Mutating a minibinder against L-2-amino-thiazoline-4-carboxylic acid hydrolase

The starting design is an 87-residue, three-helix minibinder with no dependable modelled position on its target, L-2-amino-thiazoline-4-carboxylic acid hydrolase from Methanomicrobium (possibly one domain of it). All structures and binding outcomes here are computer predictions, not measurements.

Target: MQDFDEKKKAEIRWNIAADFANYMPVVFDEEFRKISAGRCDAKIKEAESKIFSEAAKREKKYALSLNMPVDTAYDVAKTHEFLSSAIFGSEMKLEITKERNDSARITVKSCPLLKTSLERGTDIRITAESCSVYSKTAVKSLNPKYVLVQQKSMCNMDGECELLVIKK

Starting design: KDDKKLDKLIEKLIDLQTDLFVWLFTGDFDTQEEAEEFLKKIKKNLSDKTDEIEKEADEAEEDWGSGSAIQIIAKILSFIREIIKKL

Predicted complex (target, then binder):
Amino acid sequence: MQDFDEKKKAEIRWNIAADFANYMPVVFDEEFRKISAGRCDAKIKEAESKIFSEAAKREKKYALSLNMPVDTAYDVAKTHEFLSSAIFGSEMKLEITKERNDSARITVKSCPLLKTSLERGTDIRITAESCSVYSKTAVKSLNPKYVLVQQKSMCNMDGECELLVIKK
Amino acid sequence: KDDKKLDKLIEKLIDLQTDLFVWLFTGDFDTQEEAEEFLKKIKKNLSDKTDEIEKEADEAEEDWGSGSAIQIIAKILSFIREIIKKL
């Protein structure tokens, strides 16, 4: 009974944190722009970028702490998959395919960031920008020899997201 | 001008929100006790900063009167206070 109650409490806290990560920064950007009637848009965009870039830099800290592999494009992609789910929740599912010339393909068919935007009515364009900042910063932080390039985006009406981790 | 003062207040509120989300994303705890103490500190710091900005907005209201500028600050403050309550 006690162990079940504590595990359930931890799961609830994780879901609340993931909900904040998927929703609140984007809704803050949208609400601040709306209420300010276009004032300070540059500052608002800077703030959104800082929020997601700081969250993404935590992946480096955890990869080091957990001794996770970051030596190849596939390593970086797999490590990013594991760590991003810790922030955005278990519904963040990435399929990682190893490809030639030390590259990796990330395929996303279900995204909690987009799901939250659709369910709560937030601006998908802000979600797309935030995702781009987060994912590019995470890959660079894990190993600066690599960059992430977005090829397809569900936020841009594609059926899935496709991202490449390739050498800089 | 009143527009510059409004912009500065909005920027302070944006900075406060930025700090909140950065702290939530980067907070690190080994025990439940450490997590609870961190949350108490964040709630207190955010509440104090929110009160400080509200006081500045009240002073600005005296200078330029009620209107859309004061309503903008009040709506942002209300939004931030709701987030603090959910922590």

Each step mutates the template, the best binder so far, and is compared with it.

Q: What happens with T26N/Q32G?

A: It comes out ahead in the prediction and becomes the template. The binder now settles into place, with Asn26 in helix 1 hydrogen bonding to target Glu54 and loop residue Gly32 grazing target Glu6. Either mutation could be responsible.

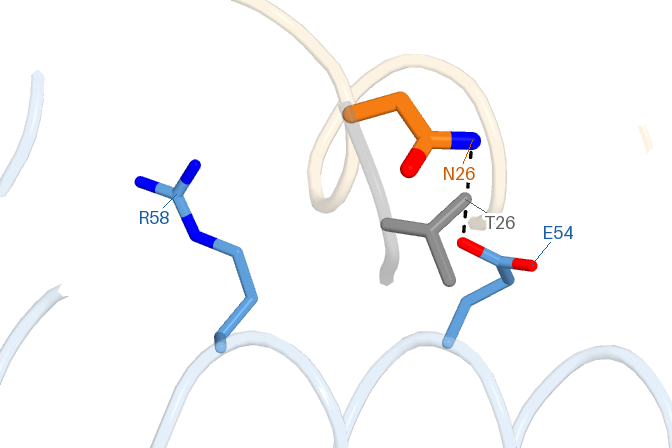
T26N near target Glu54 and Arg58, with the old side chain gray, the new one orange and target residues blue. These views use one predicted model apiece and draw its polar contacts as dashes; the description keeps to bonds found in a majority of the models.

Q: How does F21L/D30N fare?

A: The prediction puts it behind, so the template stays. Binder Phe21 lies against target Phe20 and Ile51, while Asp30 makes no lasting contact. After the change, the model cannot place the binder reliably. Short, branched leucine may fit this hydrophobic patch poorly, though losing the loop's charge could also matter.

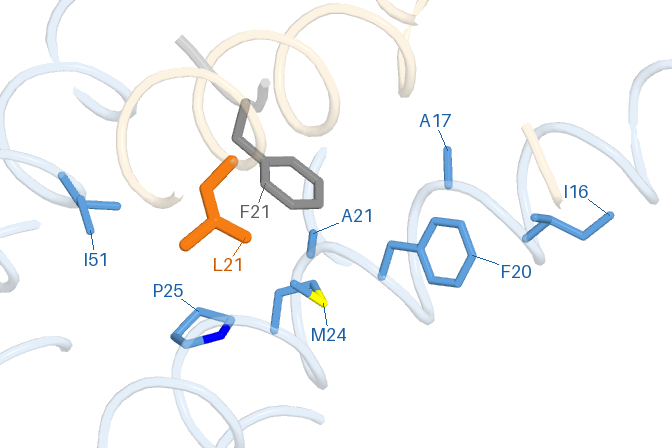
F21L with target Phe20, Met24 and Ile51.

Q: What about L24R/F29I?

A: This pair comes out behind in the prediction and is dropped. In the template, Leu24 brushes target Ala17 and Phe29 rests on target Arg13; the variant has no settled position. Arginine brings charge to a nonpolar spot, and isoleucine lacks a flat ring to lay along Arg13, so either could hurt.

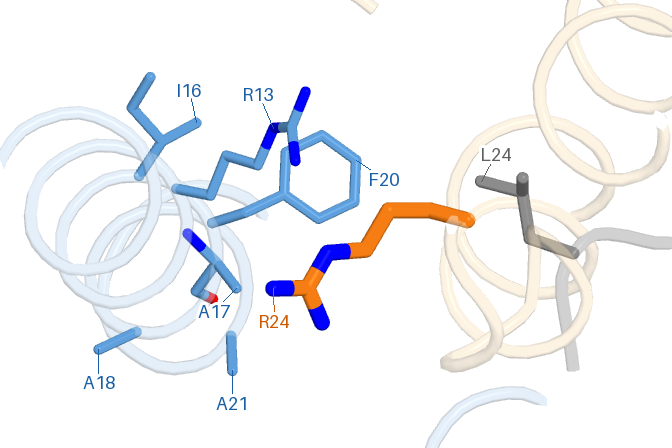
L24R with target Arg13, Ala17 and Phe20.

Q: Where does V22A/F25L land?

A: Behind in the prediction, leaving the template unchanged. Binder Val22 leans on target Lys50 and Glu54, while Phe25 touches target Ala17 and Ala55 and makes a backbone hydrogen bond to Arg58. With both side chains smaller, the placement becomes uncertain, plausibly because helix 1 offers too little nonpolar surface.

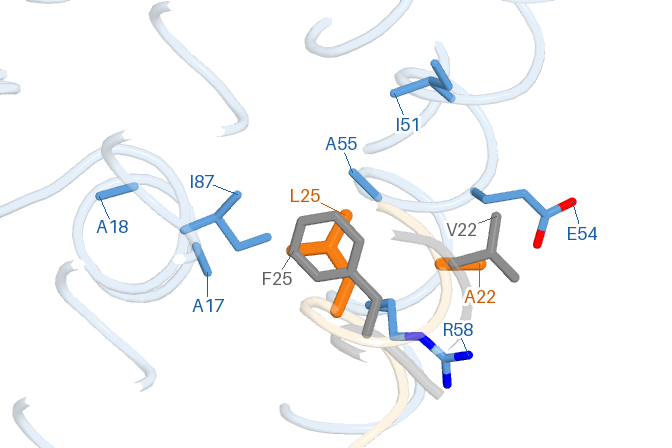
F25L and V22A with target Ala17, Glu54, Ala55 and Arg58.

Q: What comes of I10T/Q17Y/V22I/A69S?

A: The set comes out ahead in the prediction and is carried forward. Binder Gln17 touched target Phe28 and Phe32; Tyr17 also reaches Met24 and Ile51, and its ring probably suits this hydrophobic surface better. Thr10 turns isoleucine's packing on target Ser36 into a hydrogen bond, while Ser69 bonds to the backbone of target Ile35, which alanine only grazed. Ile22 keeps valine's contacts. Binder Asp7 gains a bond to target Ser36, and Asn26 loses its bond to target Glu54. No single mutation can take the credit.

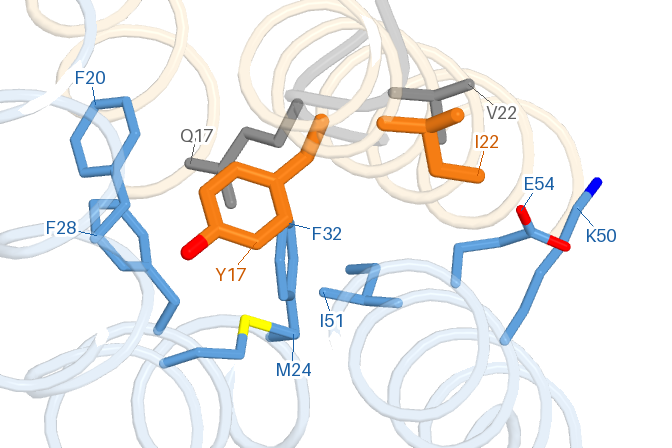
Q17Y and V22I with target Met24, Phe28, Phe32, Lys50 and Ile51.

Q: How does D7Y/T10N/Y17V/I76L compare?

A: It falls far behind in the prediction and is discarded. In the template, Asp7 forms a salt bridge with target Arg39, Asp7 and Thr10 hydrogen bond to target Ser36, Tyr17 covers the hydrophobic patch, and Ile76 touches target Phe32. The variant has no reliable placement. Removing the charge and the large ring are plausible causes, but the effects cannot be separated.

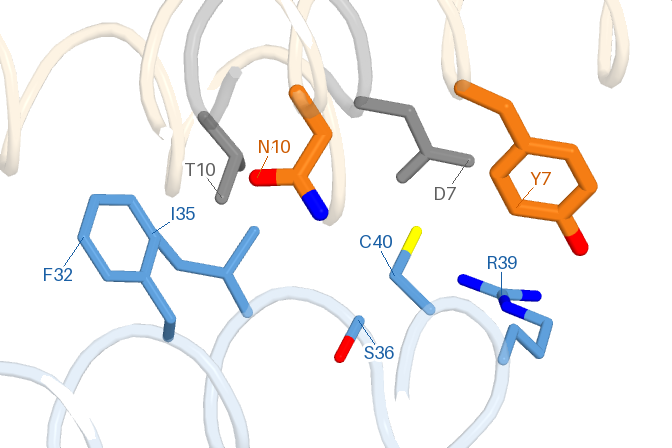
T10N and D7Y with target Ile35, Ser36, Arg39 and Cys40.

Q: What does F21M/F79I do?

A: It moves ahead in the prediction and takes over as template. Both binder rings had touched target Phe20, and neither replacement does. Met21 keeps target Met24 and Ile51 and adds Pro25; Ile79, in helix 3, keeps target Phe28 and adds Met24. Flexible methionine may follow this surface better than a rigid ring. Elsewhere, binder Asn26, Phe29 and Thr31 gain contacts with target Arg58, Ala17 and Glu6, respectively.

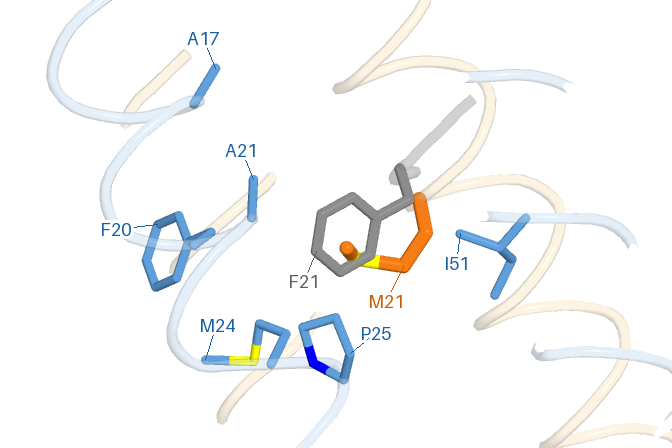
F21M with target Phe20, Met24, Pro25 and Ile51.

Q: And N26T/S68D?

A: The prediction places it ahead, making it the template. Binder Asn26 rested against target Arg58, whereas the restored threonine makes a backbone hydrogen bond to it. Position 68 has no lasting target contact before or after. The contacts explain little, but asparagine is evidently not essential at 26.

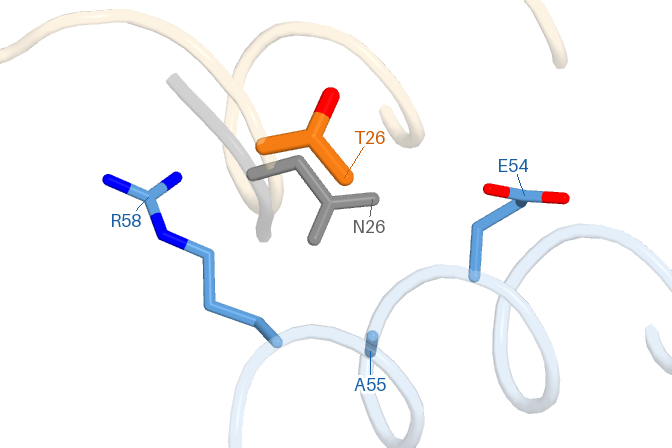
N26T with target Glu54, Ala55 and Arg58.

Q: What is the result of L6F/E36L?

A: It comes out far behind in the prediction, and the template stands. Binder Leu6 touched target Ile35, and Glu36 in helix 2 formed salt bridges with target Lys9 and Arg13. Neither replacement holds a contact, and uncharged leucine cannot make such bridges. Binder Asp7 and Thr10 also lose their bonds to target Ser36, and Phe29 leaves target Arg13, suggesting that both ends of the interface loosen.

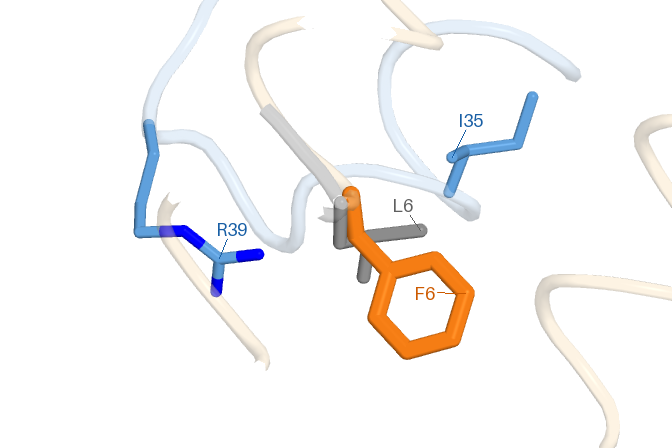
L6F with target Ile35 and Arg39.

Q: What does I76L do alone?

A: It comes out ahead in the prediction and is kept. Both side chains touch target Phe28, Glu31 and Phe32, so the contacts do not explain the gain. Leucine may fit more comfortably or stabilize helix 3. Its earlier appearance in a losing set shows how companions can mask a useful mutation.

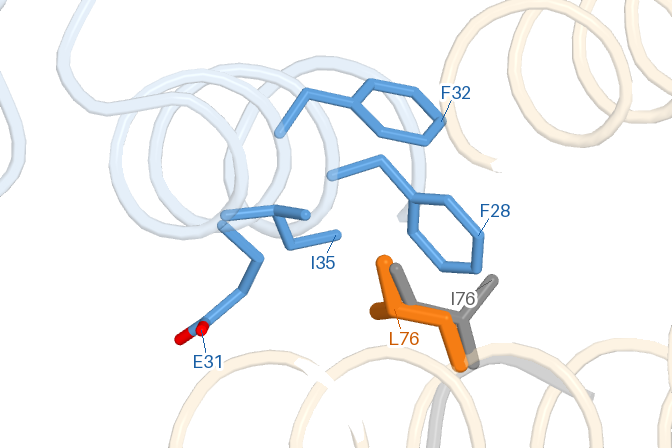
I76L with target Phe28, Glu31, Phe32 and Ile35.

Q: How does G27A/F38K/I72R/I83V turn out?

A: Ahead in the prediction, so it becomes the template. Binder Arg72 keeps isoleucine's packing on target Glu31, Lys34 and Ile35 and adds a salt bridge to Glu31, despite the like charge of Lys34. Ala27 grazes target Arg58 and Tyr62 as well as the Trp14 that glycine brushed. Val83 stays on target Phe20 and Met24, and position 38 stays clear of the target. Binder Asp28 gains salt bridges to target Arg58 and Lys61. The new charge pairs may outweigh the costs, which include binder Leu24 leaving target Phe20 and Ala21 and binder Glu36 nearing target Glu6.

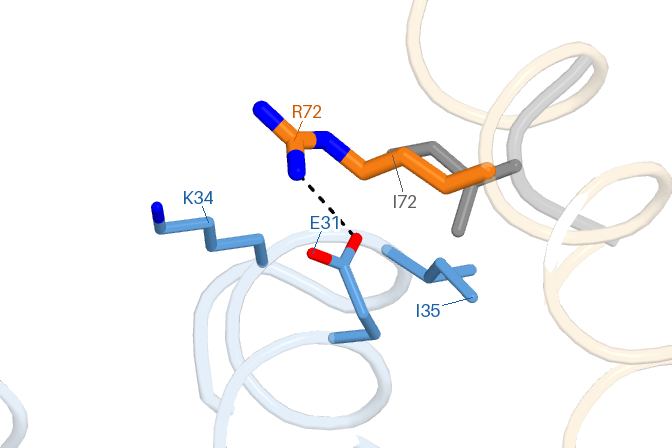
I72R with target Glu31, Lys34 and Ile35.

Q: What follows from D3E/F25G/F29N/S69M?

A: It comes out behind in the prediction and is set aside. Binder Phe25 sat among target Ala21, Ile51, Phe52, Ala55, Ile87 and Phe88; glycine offers only a backbone hydrogen bond to Arg58. Asn29 merely skims the area where phenylalanine rested on target Arg13, Trp14 and Ala17. Met69 loses serine's bond to target Ile35, while Glu3 preserves the salt bridge to target Arg39. Binder Glu36 and Lys75 lose bridges to target Lys9 and Glu31. The vacated hydrophobic pocket is a likely contributor.

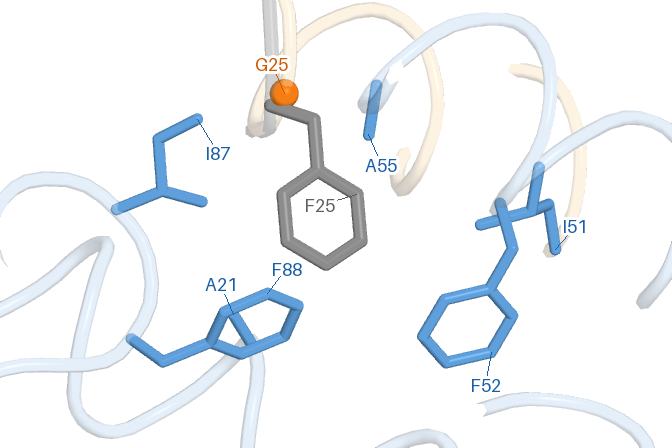
F25G with target Ala21, Ile51, Phe52, Ala55, Ile87 and Phe88.

Q: How does L13M/M21W do?

A: The prediction leaves it far behind, and the template holds. Binder Met13 touches target Phe32 as leucine did. Trp21 adds target Phe20 and Ala21 to methionine's contacts, but binder Thr10 loses target Ile35 and binder Leu20 loses target Met24. The bulky ring may push helix 1 out of place, so more contacts at one position need not help.

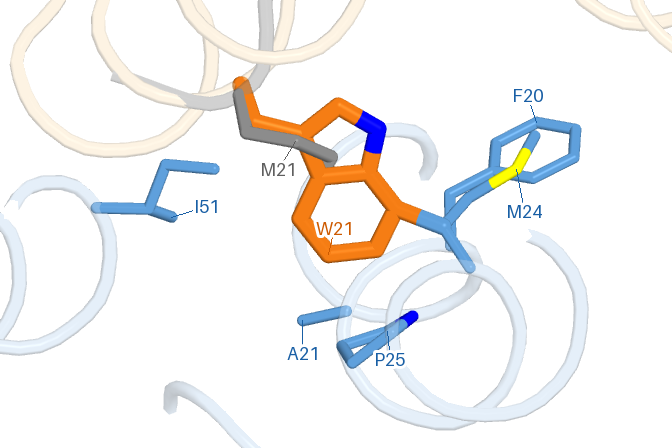
M21W with target Phe20, Ala21, Met24, Pro25 and Ile51.

Q: Where does D3E/I22L/L24I/D28Q stand?

A: It comes out about level in the prediction, so the template remains. Binder Glu3 still pairs with target Arg39, Leu22 gives up target Lys50, and Ile24 adds target Phe20 and Ala21. Gln28 rests on target Trp14 but loses aspartate's backbone bond there and its bridges to Arg58 and Lys61. Binder Phe29 trades target Arg13 for Tyr62 and Ile87. New packing may offset the lost polar contacts.

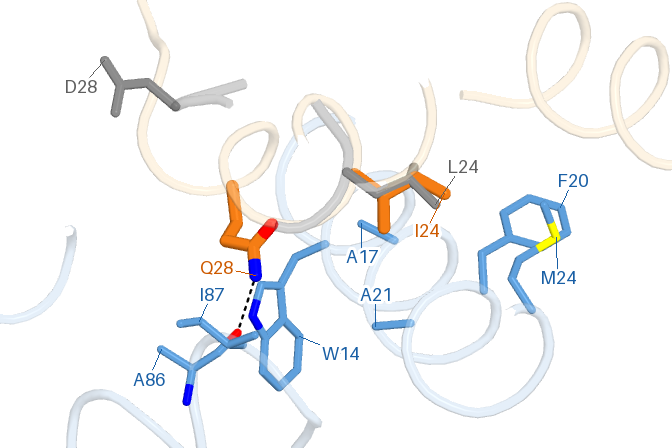
D28Q and L24I with target Trp14, Ala17, Phe20 and Ala21, the old binder laid onto the new pose.

Q: What happens with Y17L/I22F?

A: It ends up far behind in the prediction and is not kept. Binder Leu17 retains target Met24, Phe28 and Phe32 but trades Ile51 for Phe20. Phe22 touches target Lys50, Ile51 and Glu54, as isoleucine did. Binder Leu20, Met21 and Leu24 also meet target Phe20, while Phe25 loses target Phe88 and Thr10 loses target Ile35. Helix 1 appears to shift, through less bulk at 17, more at 22, or both.

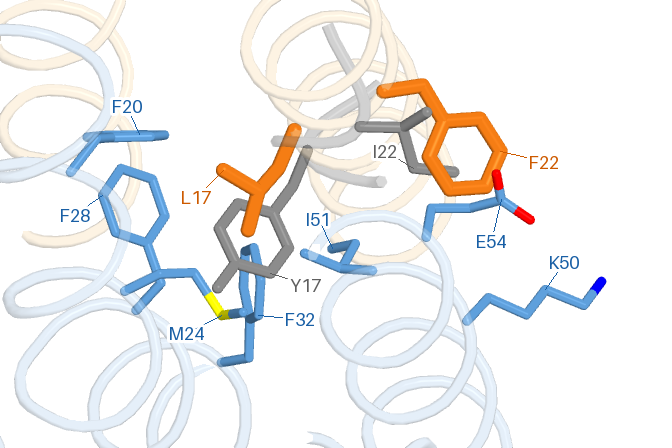
Y17L and I22F with target Met24, Phe28, Phe32, Ile51 and Glu54.

The best design overall is the template produced by G27A/F38K/I72R/I83V. It comes out far ahead of the start in the prediction, with a confidently modelled interface.

Final design: KDDKKLDKLTEKLIDLYTDLMIWLFTADFDTGEEAEEKLKKIKKNLSDKTDEIEKEADEAEEDWGSGDSIQRIAKLLSIIREVIKKL

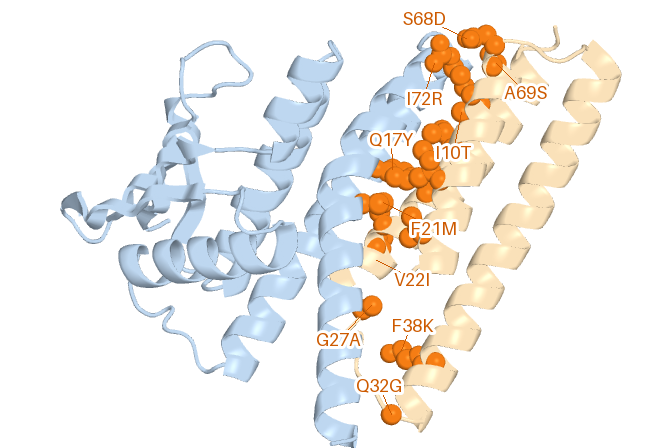
The final complex, with the target pale blue, the binder pale orange and side chains that differ from the start as orange spheres.

The predictions favor a closely fitted hydrophobic center. On binder helix 1, that means an aromatic Tyr17 across target Met24, Phe28, Phe32 and Ile51, a flexible Met21 beside it, a medium aliphatic residue at 22, and Phe25 in the pocket by target Phe52 and Phe88. Binder Phe29 covers target Arg13 and Trp14, while aliphatic Leu76, Ile79 and Val83 line the target's Phe20-to-Phe32 stretch. Only I76L has been tested alone.

Around the center, the predictions favor small hydroxyl side chains at binder 10 and 69 near target Ile35, and complementary charges: acids at 3 and 7 for target Arg39, Glu36 for target Lys9 and Arg13, and Arg72 for target Glu31. The bridges from binder Asp28 appear replaceable. Changes to avoid, all seen in losing combinations, are shrinking binder 17, 25 or 29, putting bulky rings at 6, 21 or 22, placing a charge at 24, and removing the acids at 7 or 36.